Side-chain replacements in a minibinder directed against peptide deformylase

The target was peptide deformylase from Chlamydiota, an enzyme that removes the formyl group from newly made proteins. The site comprised a pocket bordered by strands, loops and a helix, together with the surface around it. The binder was a 68-residue protein of three helices.

Target sequence: MTTEQLKILPLAYYDDPILRKKAEPITAITEDVKKLIEEMKETMDACNGIGLAAPQVHHSIRLFIIREPTNKELDKSKVKWGEIKVFINPEISFPSEKTWTESEGCLSIPNIYADVERAQEITVKYTNIKGKIIKQRISAWEARVVLHENDHIDGILFIDRLSQQEAEKLTPFLENLKKRIHNSSML

Starting binder sequence: MLTEEEKEIIEFLREFYPYFQQYPYYLFAMYLASKGLTDISEEERKEQKKQFKKGFKIFIEMLNEAEQ

All structures were computed, and so was every verdict on whether a change strengthened, weakened or preserved binding; nothing was measured. Each trial was compared with the parent sequence, meaning the best design up to that point.

The first trial changed binder Phe16 to Tyr and Glu67 to Gln. Phe16 had rested against target Lys76, while Glu67 had hydrogen-bonded to target Asn111 and formed a salt bridge with Arg180. Predicted affinity was far lower, and no reliable pose emerged. Losing the charge that paired with the arginine may have mattered, but the two replacements could not be separated.

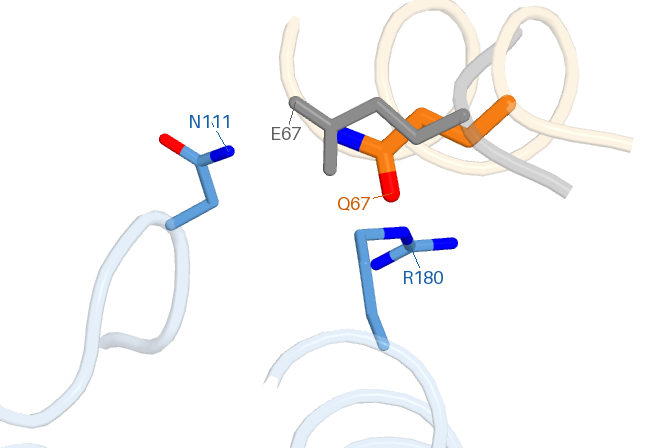
Binder Glu67 to Gln, overlaid on the parent pose near target Asn111 and Arg180, with the old side chain gray, the new one orange and target residues blue. Throughout, dashed lines are the polar contacts of just the one model drawn; the text follows the consensus of the predictions, so the two can differ.

Trial 2 combined Phe56 to Leu with Asn64 to Ala in the binder's third helix, where the old residues had respectively packed against target Tyr113 and hydrogen-bonded to the backbone of target Asn111. The modelled interface deteriorated sharply. Neither smaller side chain kept a stable contact, and new packing by binder Gln22 and Ile60 apparently did not compensate.

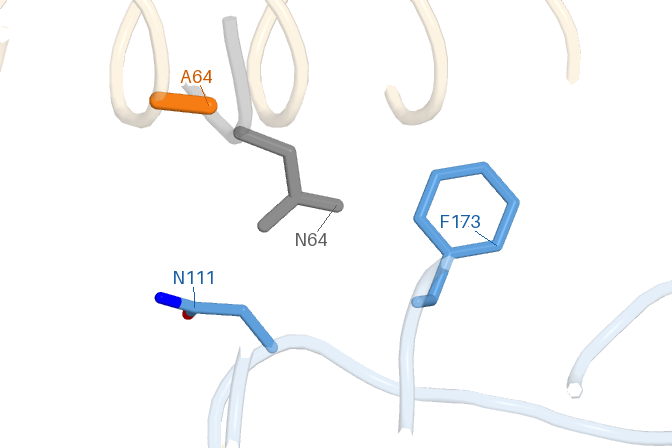
Binder Asn64 to Ala, with target Asn111 and Phe173.

In trial 3, binder Tyr25, which lay against target Trp141 from the second helix, became Leu. The variant was much less likely to bind, by the model, and could not be placed with confidence. A branched aliphatic group may be a poor substitute for a flat ring beside tryptophan.

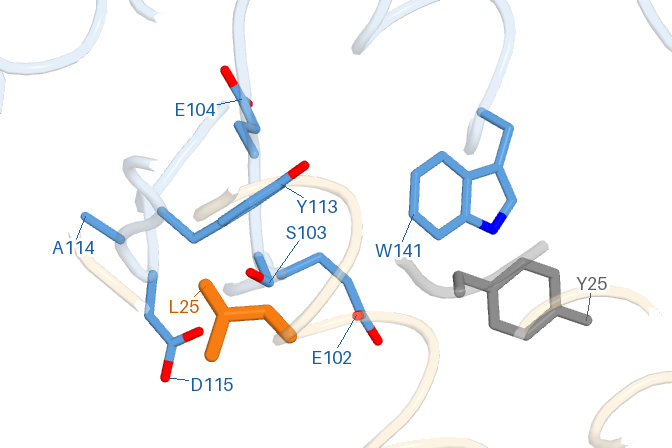
Binder Tyr25 to Leu, overlaid on the parent pose near target Glu102, Tyr113 and Trp141.

Trial 4 paired binder Tyr26 to Glu with Phe56 to Leu. Tyr26 had covered target Ile50 and Pro69, and Phe56 had met target Tyr113. The calculation strongly disfavored the pair and gave no dependable pose. A carboxylate on a nonpolar patch is plausibly costly, although Leu56 could also have been responsible.

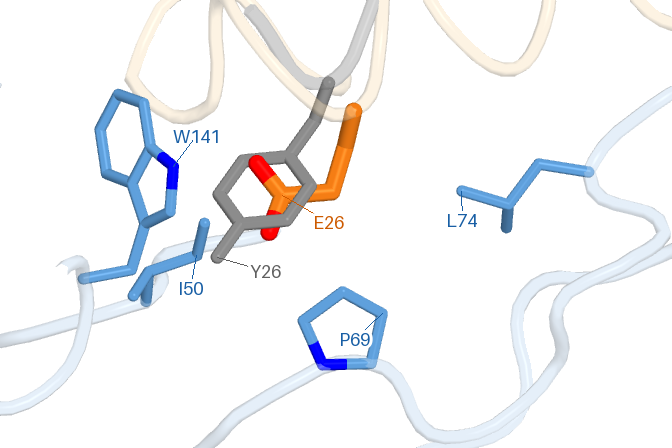
Binder Tyr26 to Glu, overlaid on the parent pose near target Ile50 and Pro69.

Trial 5 changed binder Phe20 to Ile and Lys49 to His. Phe20, in the loop after the first helix, had nestled among target Ile50, Pro69, Val79 and Trp81; Lys49 had formed a salt bridge with target Glu102. These replacements were expected to hurt greatly, and the binding mode became uncertain. Isoleucine may underfill the hydrophobic patch, and mostly neutral histidine would pair poorly with glutamate.

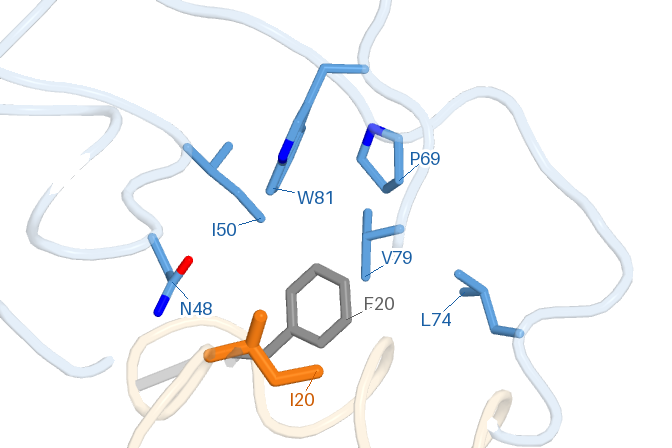
Binder Phe20 to Ile, overlaid on the parent pose near target Ile50, Pro69, Val79 and Trp81.

In trial 6, binder Phe16 became Leu and Gln21 became Asn. They had contacted target Lys76 and, through a backbone hydrogen bond, target Tyr113. Predicted affinity fell steeply. Asn21 kept that bond, but Leu16 met target Leu74 instead. Binder Phe20 left target Ile50, and binder Tyr23 exchanged target Trp141 and Arg144 for His148, suggesting that the loop had shifted.

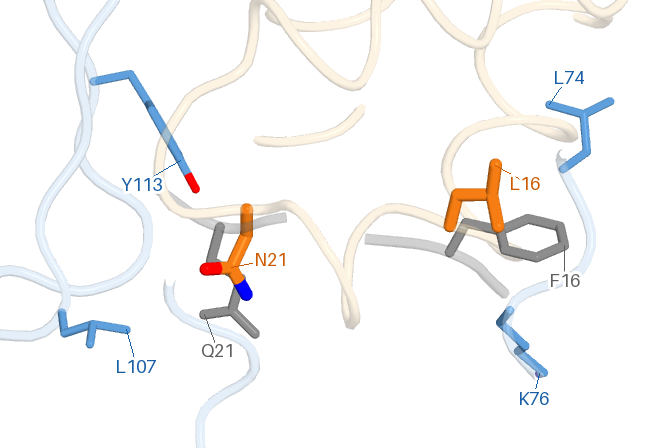
Binder Gln21 to Asn and Phe16 to Leu, with target Leu74, Lys76, Leu107 and Tyr113.

Trial 7 changed binder Gln22 to Leu. This loop residue had hydrogen-bonded to the backbone of target Ile50 and Gly51, made a backbone-to-backbone bond with Gly105, and packed against Leu107. Binding became far less likely, by the model, with no credible pose. Leucine's side chain cannot form hydrogen bonds, so it probably left the target's backbone groups without partners.

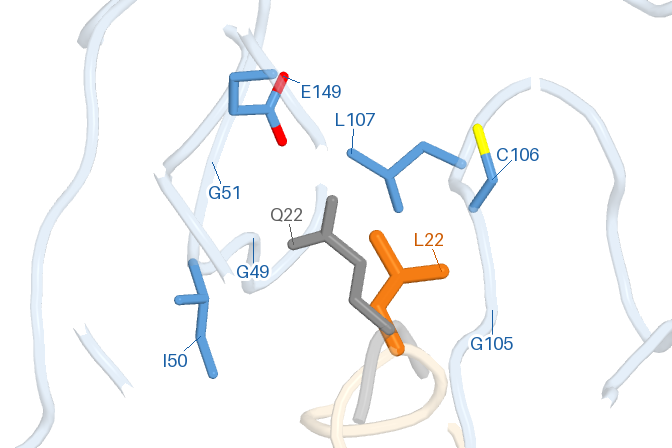
Binder Gln22 to Leu, overlaid on the parent pose near target Ile50, Gly51, Gly105 and Leu107.

Trial 8 combined binder Tyr17 to Phe with Pro24 to Val. Tyr17 had hydrogen-bonded to target Asn111 and Tyr113 and packed on the latter; Pro24 had touched target Ser103 and Tyr113. The variant was heavily disfavored by the calculation, and its position was unresolved. Either the missing hydroxyl or the loss of proline's rigidity at the start of the second helix could have contributed.

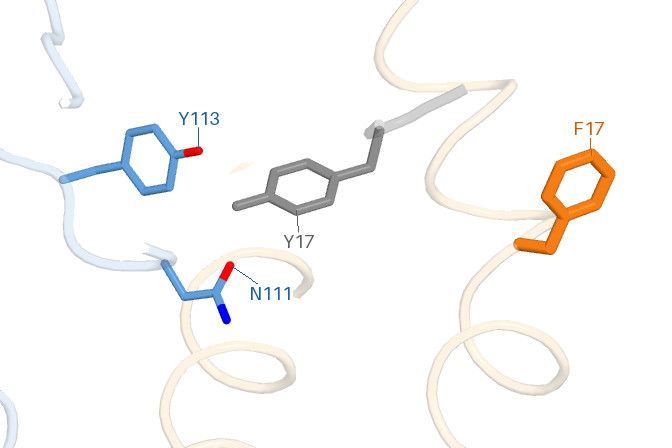
Binder Tyr17 to Phe, overlaid on the parent pose near target Asn111 and Tyr113.

In trial 9, binder Phe16, the neighbor of target Lys76, became Val. The modelled interface deteriorated markedly. Valine made no lasting contact, binder Pro18 lost its backbone hydrogen bond to target Asn48, and binder Tyr23 parted from target Arg144. The larger phenyl group may have helped to seat the adjoining loop.

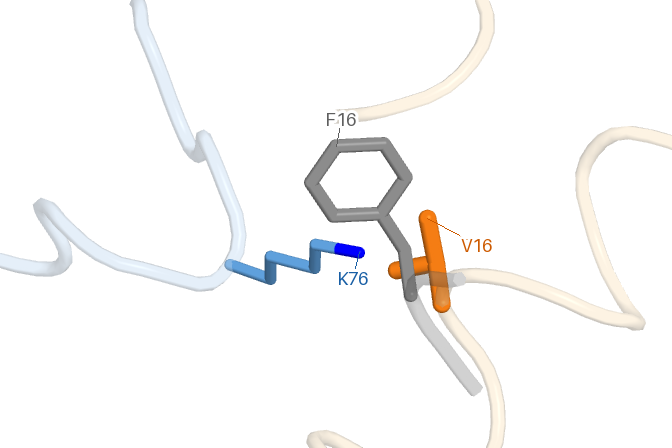
Binder Phe16 to Val, with target Lys76.

Trial 10 changed binder Tyr23 to His and Lys53 to Ile. Tyr23 had filled the space among target Ile50, Glu104, Trp141, Arg144 and Val145, and Lys53 had formed a salt bridge with target Asp115. Predicted affinity was much lower, and no trustworthy pose was found. A smaller ring and a lost charge pair were both plausible causes.

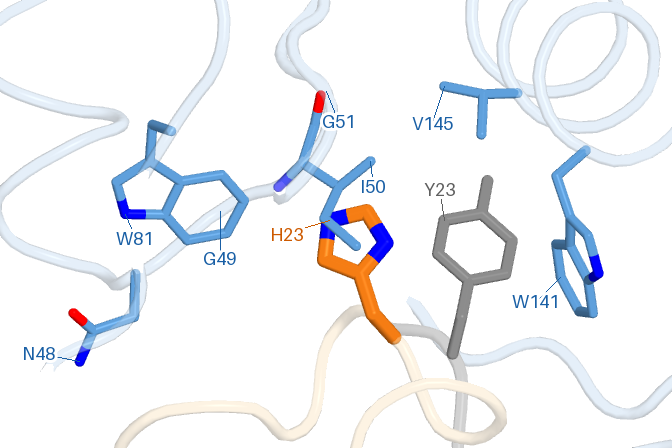
Binder Tyr23 to His, overlaid on the parent pose near target Ile50, Trp141 and Val145.

Trial 11 made the single replacement of binder Tyr17 to Phe, at the residue hydrogen-bonded to target Asn111 and Tyr113. It was expected to hurt, though less than when accompanied by Val24. The ring still packed against target Tyr113, but both bonds disappeared amid small changes in loop packing, implying that the hydroxyl was useful.

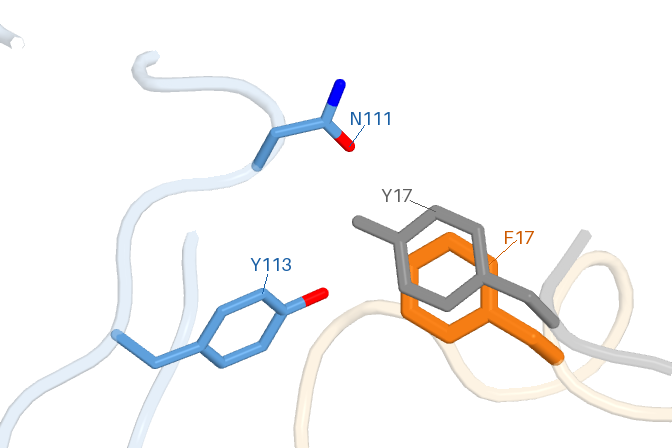
Binder Tyr17 to Phe, with target Asn111 and Tyr113.

In trial 12, binder Ser34, a second-helix residue with no persistent target contact, became Lys. Predicted affinity was higher, and this variant became the parent sequence. Lys34 only grazed target Lys76, and binder Phe20 lost contact with target Ile50, so the contacts did not explain the gain.

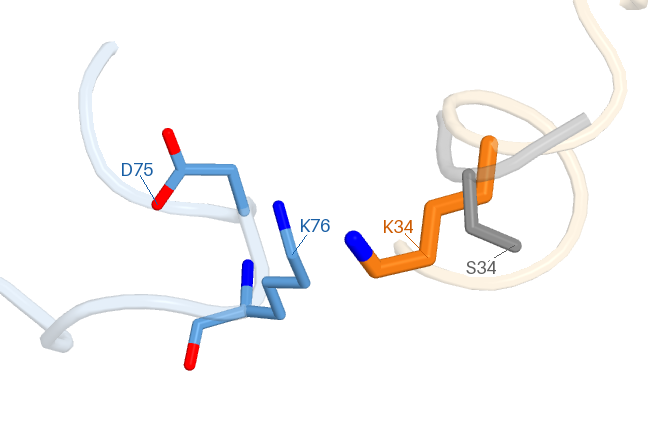
Binder Ser34 to Lys, with target Asp75 and Lys76.

Trial 13 combined binder Tyr17 to Phe with Tyr23 to His, altering the partner of target Asn111 and Tyr113 and the ring that reached target Trp141. The design was far less likely to bind, by the model. Phe17 again lacked the hydrogen bonds. His23 kept target Ile50 and Val145 and gained His148, but lost Glu104, Trp141 and Arg144, while binder Asn64 released target Asn111. Since Phe17 alone had cost less in the earlier parent, histidine probably added to the damage.

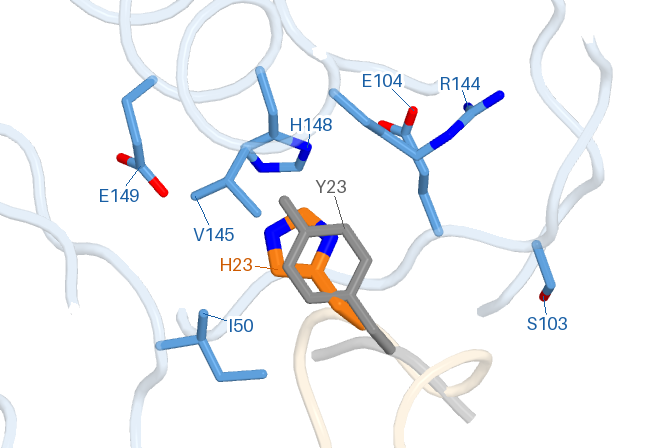
Binder Tyr23 to His, with target Ile50, Glu104, Arg144, Val145 and His148.

Trial 14 changed binder Glu15 to Gln and Phe20 to Asn. Glu15 had just brushed target Lys76, whereas Phe20 now lay among target Pro69, Leu74, Val79 and Trp81. The calculation strongly disfavored this variant and could not settle on a pose. A small polar amide on that hydrophobic surface was the likelier cause, though it was not tested alone.

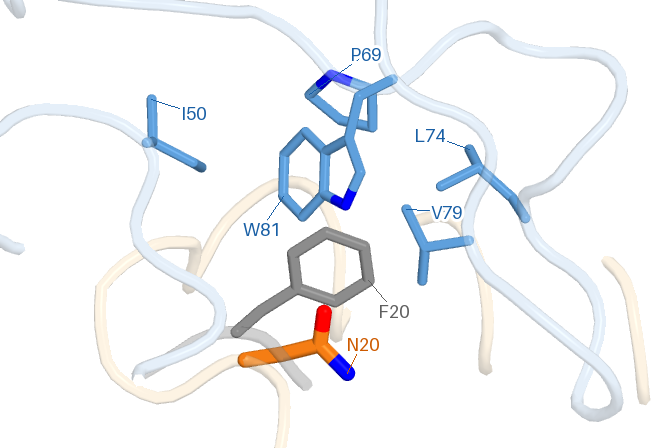
Binder Phe20 to Asn, overlaid on the parent pose near target Pro69, Leu74, Val79 and Trp81.

In trial 15, binder Tyr25 became His and Asn64 became Tyr. They had respectively packed against target Trp141 and bonded to the backbone of target Asn111. The modelled interface improved, and both replacements were carried forward. His25 stayed on the tryptophan, consistent with a preference for a flat ring. Tyr64 gave up the backbone bond but packed against target Phe173 and Asn176, and binder Glu67 and Gln68 gained hydrogen bonds to that asparagine. The broader contact may explain the gain, but neither replacement could be credited alone.

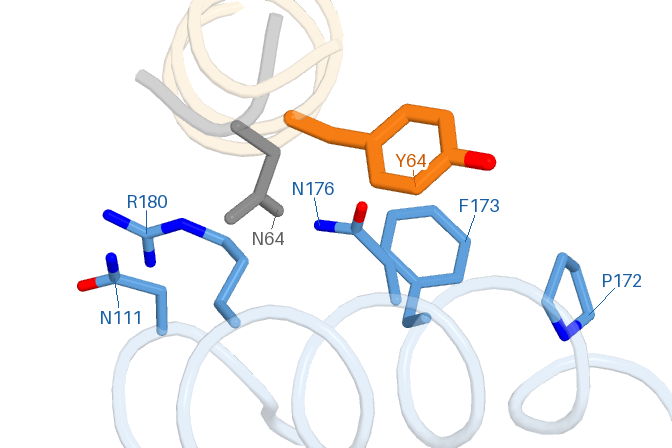
Binder Asn64 to Tyr, with target Asn111, Phe173 and Asn176.

Trial 16 changed binder Leu63, by then in only faint contact with target Asn111, to Gln. Predicted affinity dropped sharply. Gln63 held no steady contact, binder Phe20 left target Leu74, and binder Glu67 lost its bond to target Asn176. Leucine may have supported the binder's own helical packing, which would account for such distant effects.

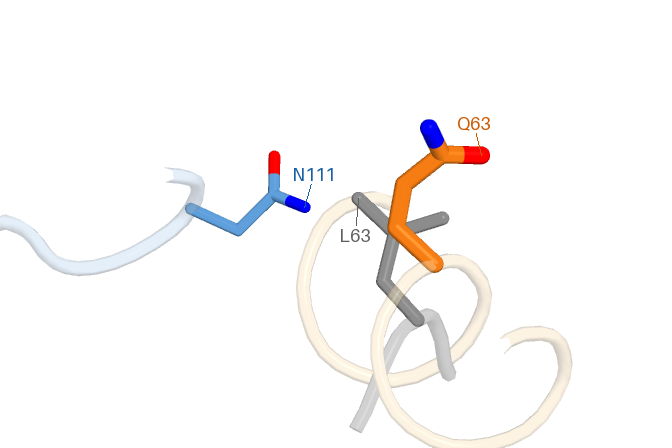
Binder Leu63 to Gln, with target Asn111.

In trial 17, binder Tyr23, enclosed by target Ile50, Glu104, Trp141, Arg144 and Val145, became Met. This was expected to hurt severely, and no convincing pose remained. Together with the histidine variants, it suggested that the pocket suits a large, rigid ring.

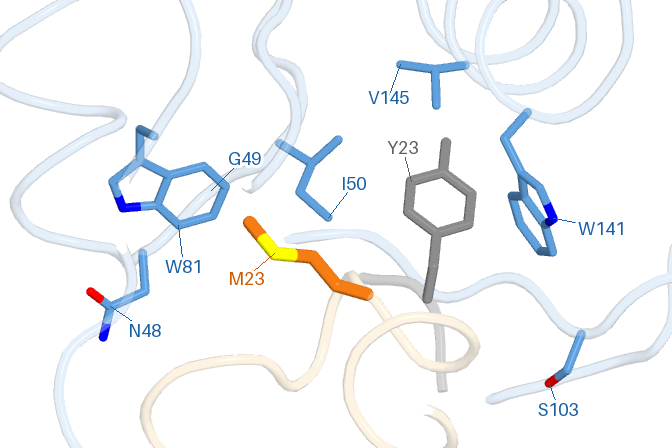
Binder Tyr23 to Met, overlaid on the parent pose near target Ile50, Trp141 and Val145.

The best design came from trial 15 and carried Tyr25 to His, Ser34 to Lys and Asn64 to Tyr. Its predicted affinity exceeded that of the start, and its interface was modelled with confidence.

Final binder sequence: MLTEEEKEIIEFLREFYPYFQQYPHYLFAMYLAKKGLTDISEEERKEQKKQFKKGFKIFIEMLYEAEQ

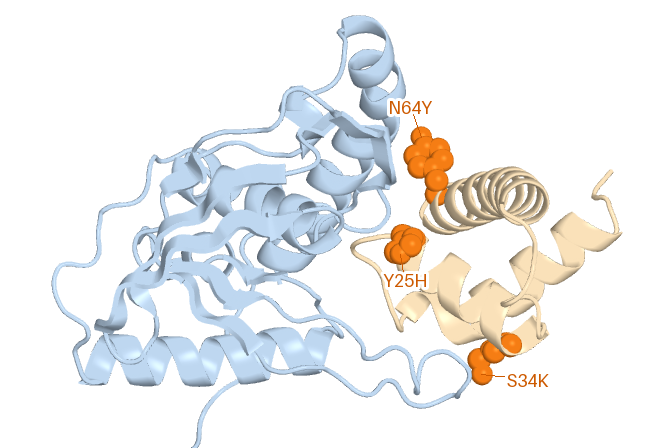
The final complex, with the target pale blue, the binder pale orange and side chains that differ from the start as orange spheres.

Overall, the predictions favored a binder loop presenting Gln22 to the backbone of target Ile50 and Gly51, and Tyr23 to the pocket by target Trp141 and Val145. Around it, they favored Phe16 on the binder, the hydroxyl of Tyr17 toward target Asn111 and Tyr113, a ring at binder position 25, Lys34 and a nonpolar Leu63. Evidence from paired replacements, and therefore less certain, supported binder Phe20 and Tyr26 on the hydrophobic patch around target Pro69, Pro24 and Phe56 beside target Tyr113, and Tyr64 against target Phe173. It likewise supported keeping binder Lys49, Lys53 and Glu67 opposite target Glu102, Asp115 and Arg180. The calculations argued against swapping interface rings for aliphatic side chains, placing polar groups on the hydrophobic patch, and removing hydrogen bonds or salt bridges without supplying a new contact.